Q: The target is a bacterial serine acetyltransferase: MYILRFFYRESSYLFLDSSCSIGKGLFIQQGFSTIVMADLGDNCWINQQVTIGYKDKSGRPKIGNNVRITAGAKVLGNITIGDNVTVGANSVVVKDVPPNCVVVGIPARIIKRDGVTVDEKL

The starting binder is a nanobody, numbered sequentially along its chain: DVQLQASGGGSVQAGGSLRLSCVASQNIVSKAAMGWYRQVPGSQRERVALILSSRTSYAGSVEGRFTISRDNAKNSIYLQMNNLKPEDSAVYYCRALYRYIYWGQGTQVTVSS

Predicted complex (target, then binder):
């Protein structure tokens, strides 16, 4: 079905803005329906249905090294994501995230810090 | 706990230069995302420079004129401000994104025409 293929291809697009500074070792797993408009450090991992980009005119995210942004997550605005952060599936991050944290939820909260389970607002 | 001390503000004529310094009380500068922010009365603080994982970024209004740097041995960051303009007048704050968000005390920069 040509109409189905055309629609399916449009919805499966991976967009990486050519103006982004992206470090070495970026791994995009299942780059379906994914937008990346941010600066990324080294060894980042991005799953499908991820949106990383502007919230308003103030800017786009600055993301450190070894960051994993899992399926369906939204990382938006002129915010800083520290090194070794994991953004949980379907989470919405609109505030800075300290290094070595796992964040989940809408809006995202810290559930692990330096390997220790916590429950902290961003 | 972590304390940040910013210094180097002052008054300068347009076109001049200033260098801001920020010293951390603990060994965090190599580990944290470090930044410089500024605030004009009646406005929100805006980030003017960031250093994260050896990468630097700047607000569009200061790009090409300001340079953020760090010296891990002195546990310090700096902001070199060249070709200063009256609109750069503000209170400048250093900030560390580490275990928590830490702010320095402000240092006033005043640029006269």
């Amino acid at each position: 079905m040509y109409i189905l293929r055309f629609f399916y291809r449009e919805s499966s697009y991976l967009f990486l803005d050519s103006s982004c500074s992206i470090g070495k070792g970026l791994f995009i797993q299942q780059g379906f329906s994914t937008i990346v408009m941010a600066d990324l450090g080294d060894n980042c991992w991005i799953n499908q249905q991820v949106t990383i980009g502007y919230k308003d005119k103030s800017g786009r995210p600055k993301i450190g090294n070894n960051v994993r942004i899992t399926a369906g997550a939204k990382v938006l605005g002129n915010i800083t994501i520290g090194d070794n952060v994991t953004v949980g599936a379907n989470s919405v991050v609109v505030k800075d995230v300290p290094p070595n944290c796992v964040v989940v939820g809408i809006p995202a909260r810290i559930i692990k810090r330096d390997g220790v389970t916590v429950d902290e607002k961003l | 706990d972590v304390q940040l001390q910013a210094s180097g503000g002052g008054s300068v004529q347009a076109g001049g230069s200033l260098r801001l310094s920020c010293v951390a009380s603990q060994n965090i500068v190599s580990k944290a995302a470090m930044g410089w922010y500024r605030q004009v009365p009646g406005s929100q603080r805006e980030r003017v420079a960031l250093i994260l994982s050896s990468r630097t970024s700047y607000a569009g209004s200061v790009e090409g004129r300001f340079t953020i740097s760090r010296d891990n041995a002195k546990n310090s960051i700096y902001l070199q401000m060249n070709n200063l303009k009256p609109e750069d007048s503000a209170v400048y704050y250093c900030r560390a994104l580490y275990r928590y968000i830490y702010w320095g005390q402000g240092t006033q920069v005043t640029v006269s025409s």

A: All the structures and binding outcomes that follow are computed predictions, not measurements.

Q: What does L50F, in the binder's CDR2, do?

A: It is predicted to destabilize the complex greatly. Leu50 rests against the target's Lys62, and with phenylalanine there is no reliable binding pose. The rigid ring may be too bulky for that space.

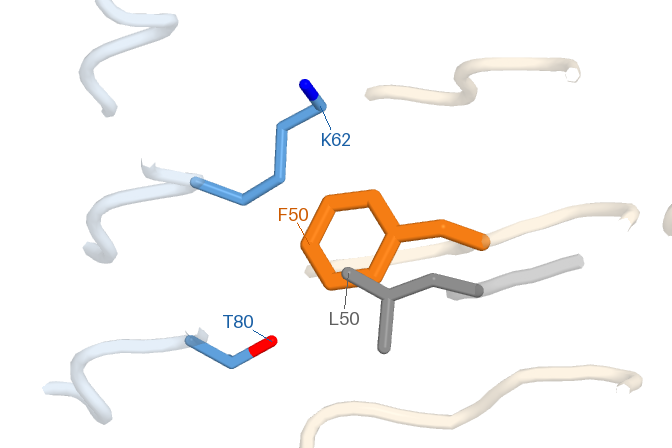
L50F near Lys62 and Thr80, with the old side chain gray, the new one orange and target residues blue. Throughout, dashed lines are the polar contacts of just the one model drawn; the text goes by what most predictions agree on, which may be fewer bonds.

Q: How does K31Y, in CDR1, fare?

A: It is predicted to be neutral. Lysine and tyrosine both only graze the target's Pro99, so this position seems to contribute little. The starting design remains the template, the best design so far.

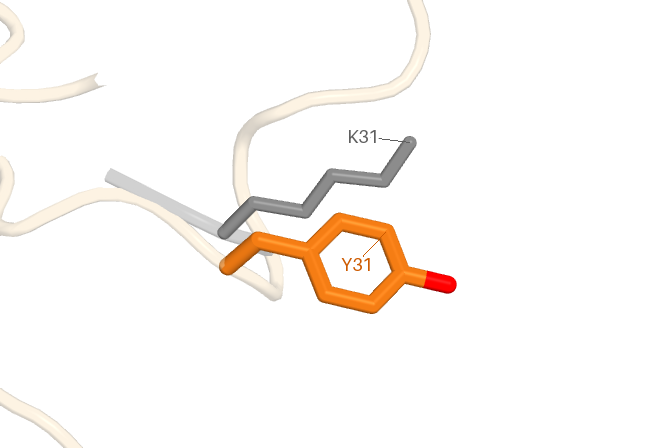
K31Y, with no target residue close enough to be drawn.

Q: What about L52A in CDR2 together with R99Y in CDR3?

A: Predicted binding is much weaker. In the template, Leu52 lies against the target's Lys62, Ile63, Gly64 and Thr80, while Arg99 contacts the target's Arg113 and forms a salt bridge with Asp114. The candidate has no dependable pose, and losing either side chain could be responsible.

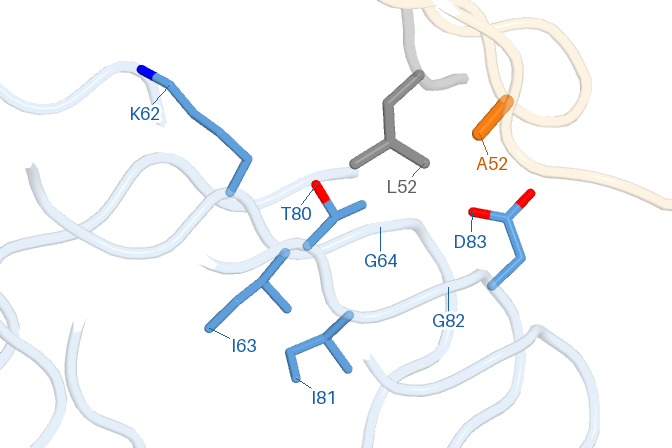
L52A beside the target's Lys62, Ile63, Gly64 and Thr80.

Q: And Y100R, in CDR3?

A: Predicted affinity is higher, and this candidate becomes the template. Tyr100 only skims the target's Arg113 and Glu120, and Arg100 makes no lasting contact. Elsewhere, the binder's Arg55 gains a hydrogen bond to the target backbone at Leu40, but the contacts at the mutated position do not explain the gain.

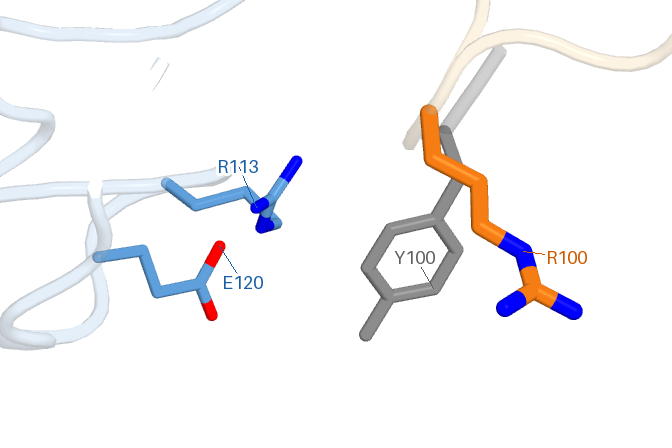
Y100R with the target's Arg113 and Glu120.

Q: What happens next door with I101W?

A: That mutation is predicted to be strongly deleterious. Ile101 hardly reaches the target's Asp96, yet tryptophan leaves no convincing pose. Lost contacts cannot account for this, though the large ring might disturb the shape of CDR3.

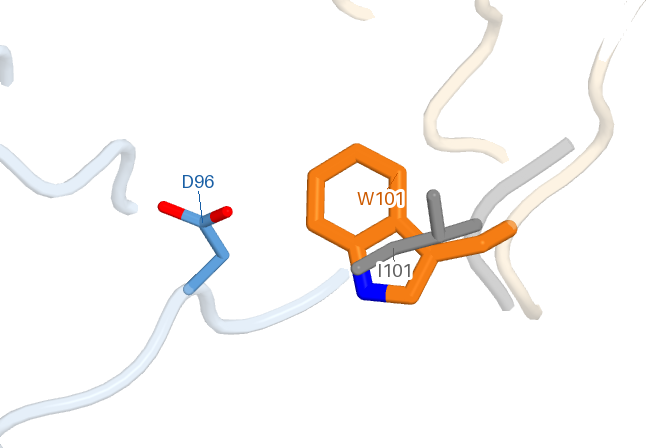
I101W near the target's Asp96.

Q: How about R55Y in CDR2, combined with I101K?

A: The pair is predicted to stabilize the complex, and both mutations join the template. Arg55 hydrogen-bonds to the target backbone at Leu40 and Ile63. Tyr55 bonds to it at Asp39 and Ile63, and also lies against those residues, Leu40 and Gly41. A flat ring with a polar tip plausibly suits this exposed backbone.

The binder's Ser54 gains a hydrogen bond to the target's Asn65, while its Leu52 keeps only the contact with Lys62. Lys101, like the isoleucine, scarcely meets the target's Asp96. The contacts point toward Tyr55, but the two mutations cannot be credited separately.

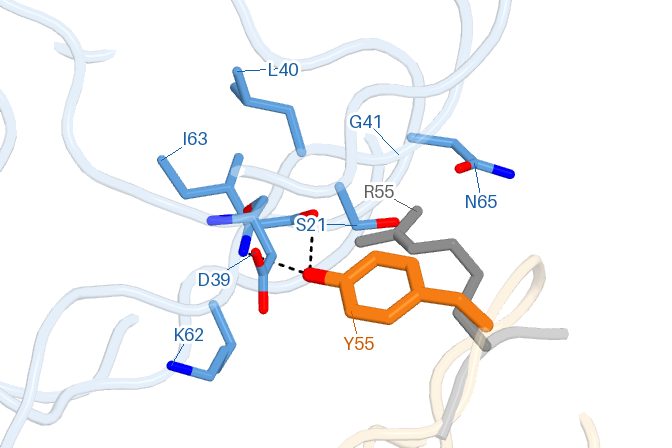
R55Y among the target's Asp39, Leu40, Gly41 and Ile63.

Q: What comes of L52F with R99K?

A: Predicted affinity is far lower, and no trustworthy pose emerges. Phenylalanine may crowd the place where Leu52 meets the target's Lys62. Lysine keeps the charge of Arg99 but lacks its flat guanidinium group, which may matter against the target's Arg113 and Asp114.

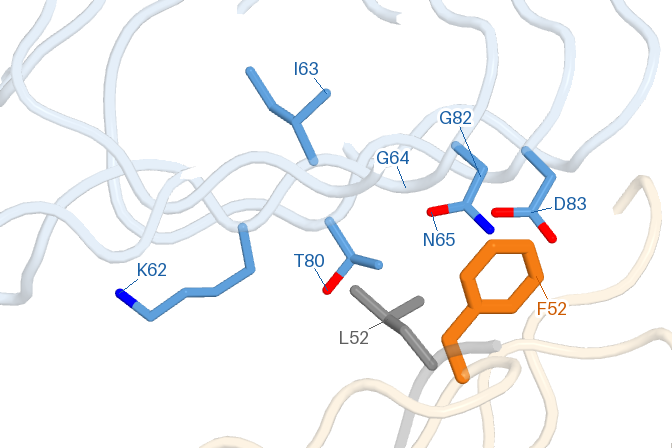
L52F laid onto the template's pose, near the target's Lys62, Ile63 and Thr80.

Q: And L50E with S54N, both in CDR2?

A: Together they are predicted to destabilize the complex severely. Leu50 in the template contacts the target's Lys62 and Thr80, and Ser54 bonds to the target's Asn65. The candidate has no settled pose. Glutamate could in principle pair with the lysine, but burying a charge is costly, and asparagine may also fit poorly.

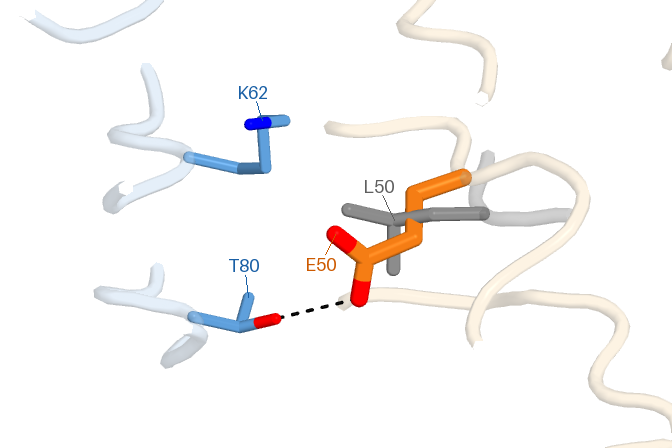
L50E beside the target's Lys62 and Thr80.

Q: What is the effect of S54D plus Y55F?

A: Predicted binding is far weaker, with no reliable pose. Phenylalanine lacks the hydroxyl that probably ties Tyr55 to the target backbone, and aspartate puts a charge where Ser54 bonds to the target's Asn65. Either could do the damage.

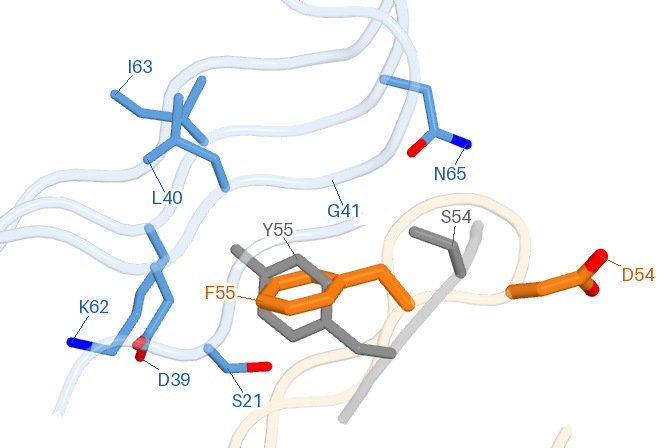
Y55F and S54D near the target's Asp39, Ile63 and Asn65.

Q: What does L52I do by itself?

A: It is predicted to be highly deleterious. Leu52 leans on the target's Lys62, while its isomer yields no credible pose. Since the two are the same size, shape is the likely issue: isoleucine branches right beside the backbone.

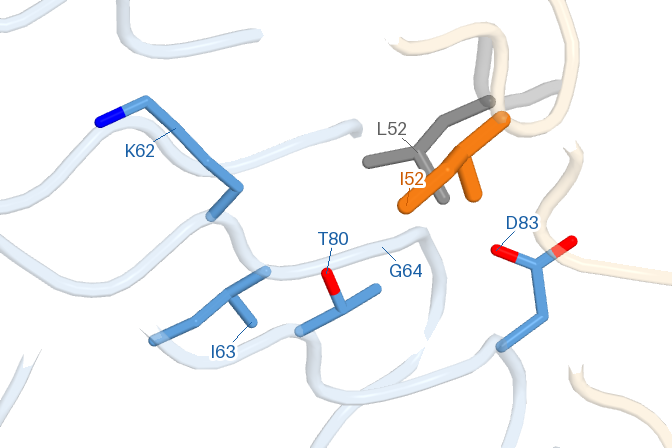
L52I overlaid on the template's pose, with the target's Lys62, Ile63 and Gly64.

Q: How does a candidate with Y55L and R99D compare?

A: Its predicted affinity is much lower. Leu55 touches only the target's Asp39 and loses the tyrosine's hydrogen bonds. Asp99 retains a backbone hydrogen bond with the target's Arg113, but loses the packing there and the salt bridge to Asp114. Both sites give up contacts, and a regained one between the binder's Leu52 and the target's Ile63 does not compensate.

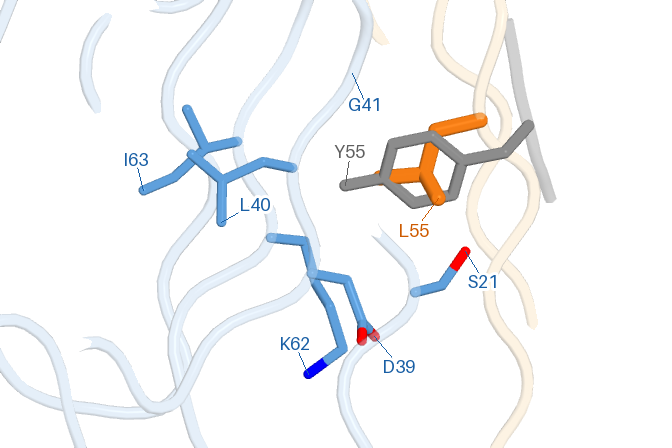
Y55L with the target's Asp39, Leu40, Gly41 and Ile63.

Q: What about A33V in CDR1 alongside L50M?

A: Predicted binding is weaker. Val33 presses on the target's Thr80, which alanine hardly reaches, and Met50 keeps the leucine's contacts with Lys62 and Thr80. However, the binder's Leu52 loses contact with Lys62, so the larger or longer side chains may displace their neighbor.

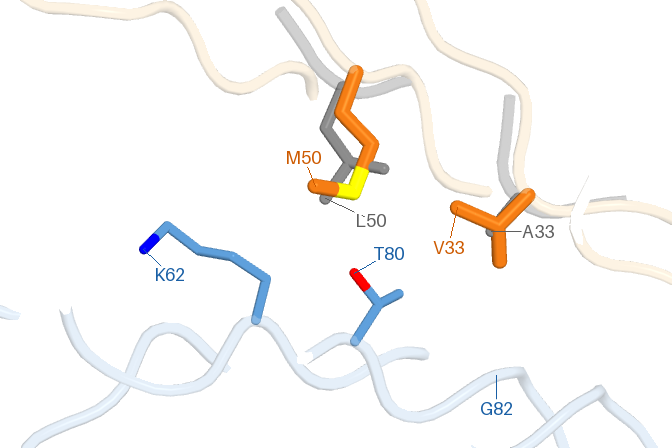
L50M and A33V near the target's Lys62, Thr80 and Gly82.

Q: And L97I, in CDR3?

A: This is predicted to destabilize the complex sharply. Leu97 nestles among the target's Thr80, Asp96, Val97 and Pro98, whereas isoleucine gives no well-defined pose. That patch appears to select for leucine's shape, beyond simple hydrophobicity.

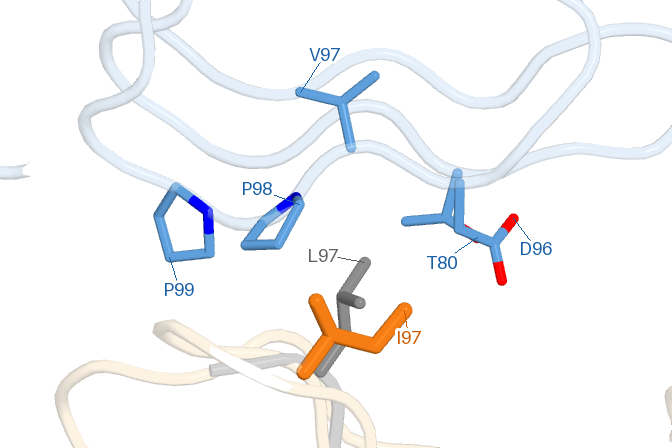
L97I placed on the template's pose, among the target's Thr80, Asp96, Val97 and Pro98.

Q: What does S54D do alone?

A: Predicted affinity is far lower. The hydrogen bond to the target's Asn65 disappears, and the new carboxylate sits near the target's Asp42, where repulsion may add to the cost. The binder's Leu52 picks up the target's Ile63, to little avail. So S54D is harmful even without Y55F.

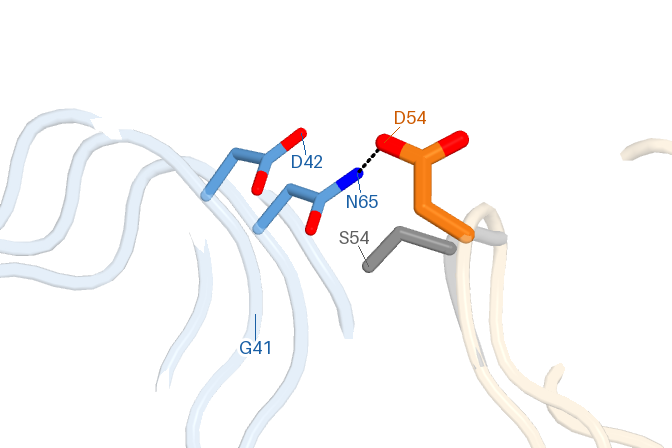
S54D beside the target's Gly41, Asp42 and Asn65.

Q: How do S53G and Y55L fare together in CDR2?

A: The combination is predicted to be deleterious. Glycine gives up the hydrogen bond from Ser53 to the target's Asp83. Leu55 touches the target's Asp39 and Lys62, but its side chain cannot bond to the backbone. The binder's Leu52 regains the target's Ile63, Gly64 and Thr80, yet this packing apparently cannot replace what is lost.

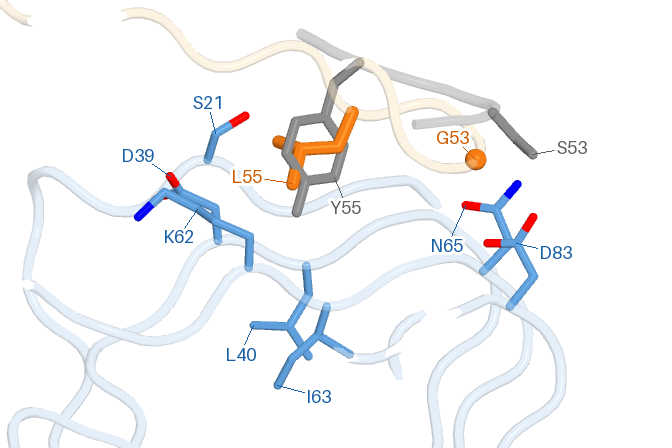
Y55L and S53G with the target's Asp39, Lys62, Asn65 and Asp83.

Q: What about S57D in CDR2 with Y98W in CDR3?

A: Predicted binding is stronger, and both mutations are carried into the template. Asp57 keeps the serine's packing against the target's Lys62 and adds a salt bridge to it, despite lying near the target's Asp39. The binder's Arg47 also no longer sits close to the like charge of Lys62. Trp98 rests on the target's Pro99, which tyrosine only brushes, and aromatic rings often pair well with proline. Either mutation, or both, could supply the gain.

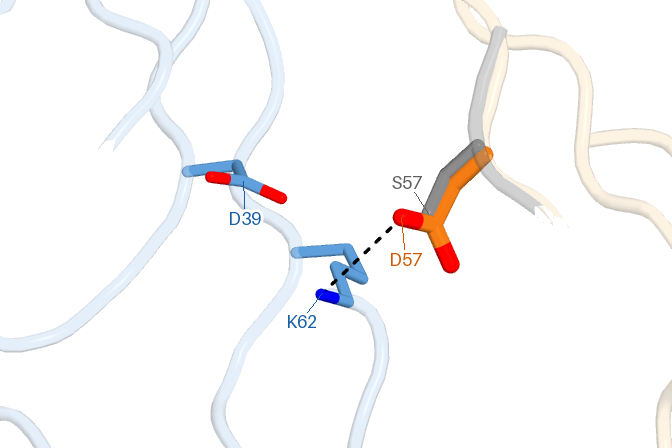
S57D near the target's Asp39 and Lys62.

Q: What does S54R do to this template?

A: Predicted binding becomes much weaker. Arg54 forms a salt bridge with the target's Asp42 but loses the hydrogen bond to Asn65. The binder's Leu52 also parts from the target's Lys62, and its Tyr55 from Leu40 and Ile63. With both charges faring badly here, serine's small size and hydrogen bond probably matter more than charge pairing.

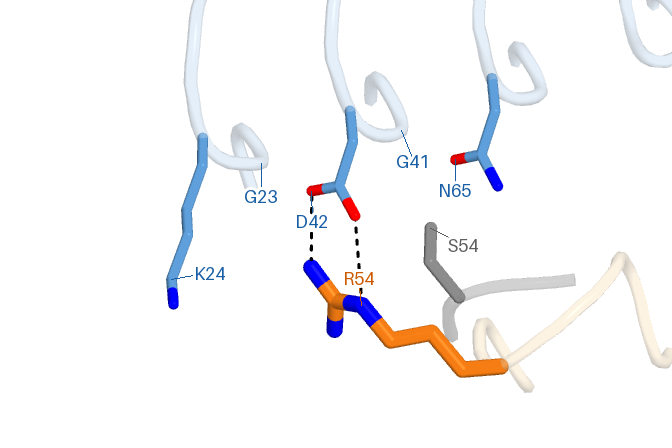
S54R beside the target's Gly41, Asp42 and Asn65.

Q: And D57F with L97T?

A: They are predicted to be strongly deleterious, and the candidate lacks a dependable pose. Phenylalanine cannot form the salt bridge that Asp57 makes with the target's Lys62. Threonine is smaller and more polar than Leu97, and shares isoleucine's branching, so it may fit poorly by the target's Val97 and Pro98.

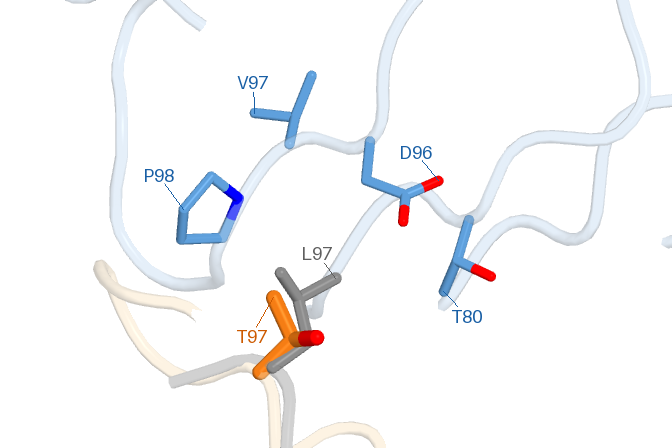
L97T superimposed on the template's pose, with the target's Thr80, Asp96, Val97 and Pro98.

Q: What happens with S53R and S54N?

A: Predicted affinity is much lower, with no convincing pose. In the template, these serines hydrogen-bond to the target's Asp83 and Asn65, respectively. Arginine might in principle pair with the aspartate, but this stretch of CDR2 may have too little room for longer side chains.

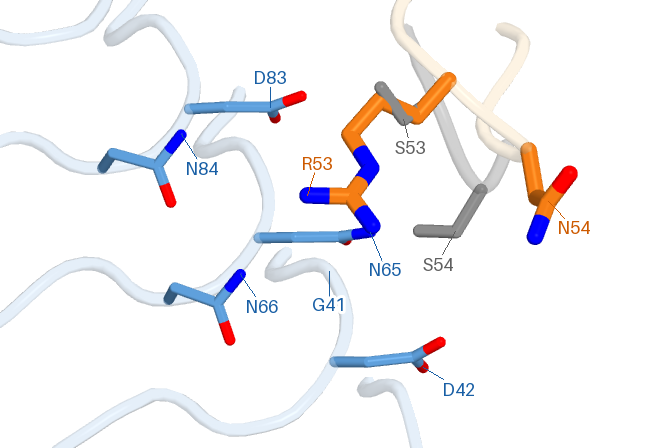
S53R and S54N laid onto the template's pose, near the target's Asp42, Asn65 and Asp83.

Q: Which design is best overall?

A: It is the template carrying R55Y, S57D, Y98W, Y100R and I101K. Its predicted binding is far stronger than that of the starting design, and its interface is modelled with confidence.

Its sequence is: DVQLQASGGGSVQAGGSLRLSCVASQNIVSKAAMGWYRQVPGSQRERVALILSSYTDYAGSVEGRFTISRDNAKNSIYLQMNNLKPEDSAVYYCRALWRRKYWGQGTQVTVSS

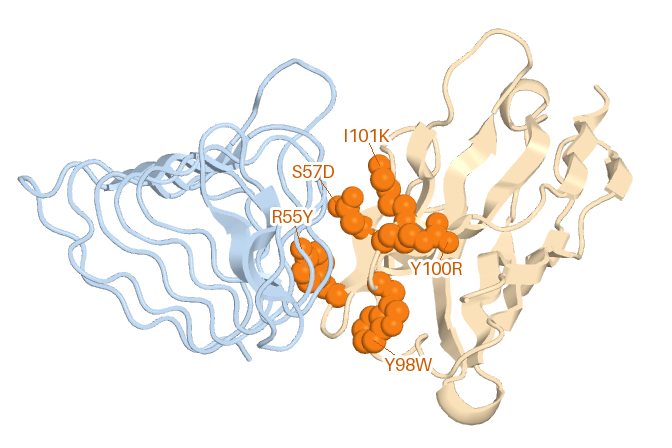
The final complex, with the target pale blue, the binder pale orange and the side chains that differ from the start as orange spheres.

Q: What does this target want from a binder?

A: The predictions favor a CDR2 fitted closely around the target's Lys62, with leucines at binder positions 50 and 52 for packing and aspartate at 57 for a salt bridge. They favor small serines at 53 and 54, bonding to the target's Asp83 and Asn65, and tyrosine at 55, which both covers and hydrogen-bonds to the target backbone around Asp39 and Ile63.

In CDR3, the favored design sets Leu97 against the target's Thr80 and Asp96 to Pro98, and Trp98 against its Pro99. The binder's Arg95 and Arg99 pair with the target's Asp96 and Asp114, and framework Arg47 bonds to the target's Asn78 and Thr80. Arg47 and Arg95 are never mutated, and positions 53, 55, 57, 98 and 99 change only alongside another, so their individual roles are inferred. Arg100 is favored too, though it makes no steady contact.

The predictions argue against isoleucine at 52 or 97, a large ring at 50 or 101, and either charge at 54. They also suggest that a new salt bridge or extra packing is a poor trade when it costs existing hydrogen bonds or dislodges neighboring side chains.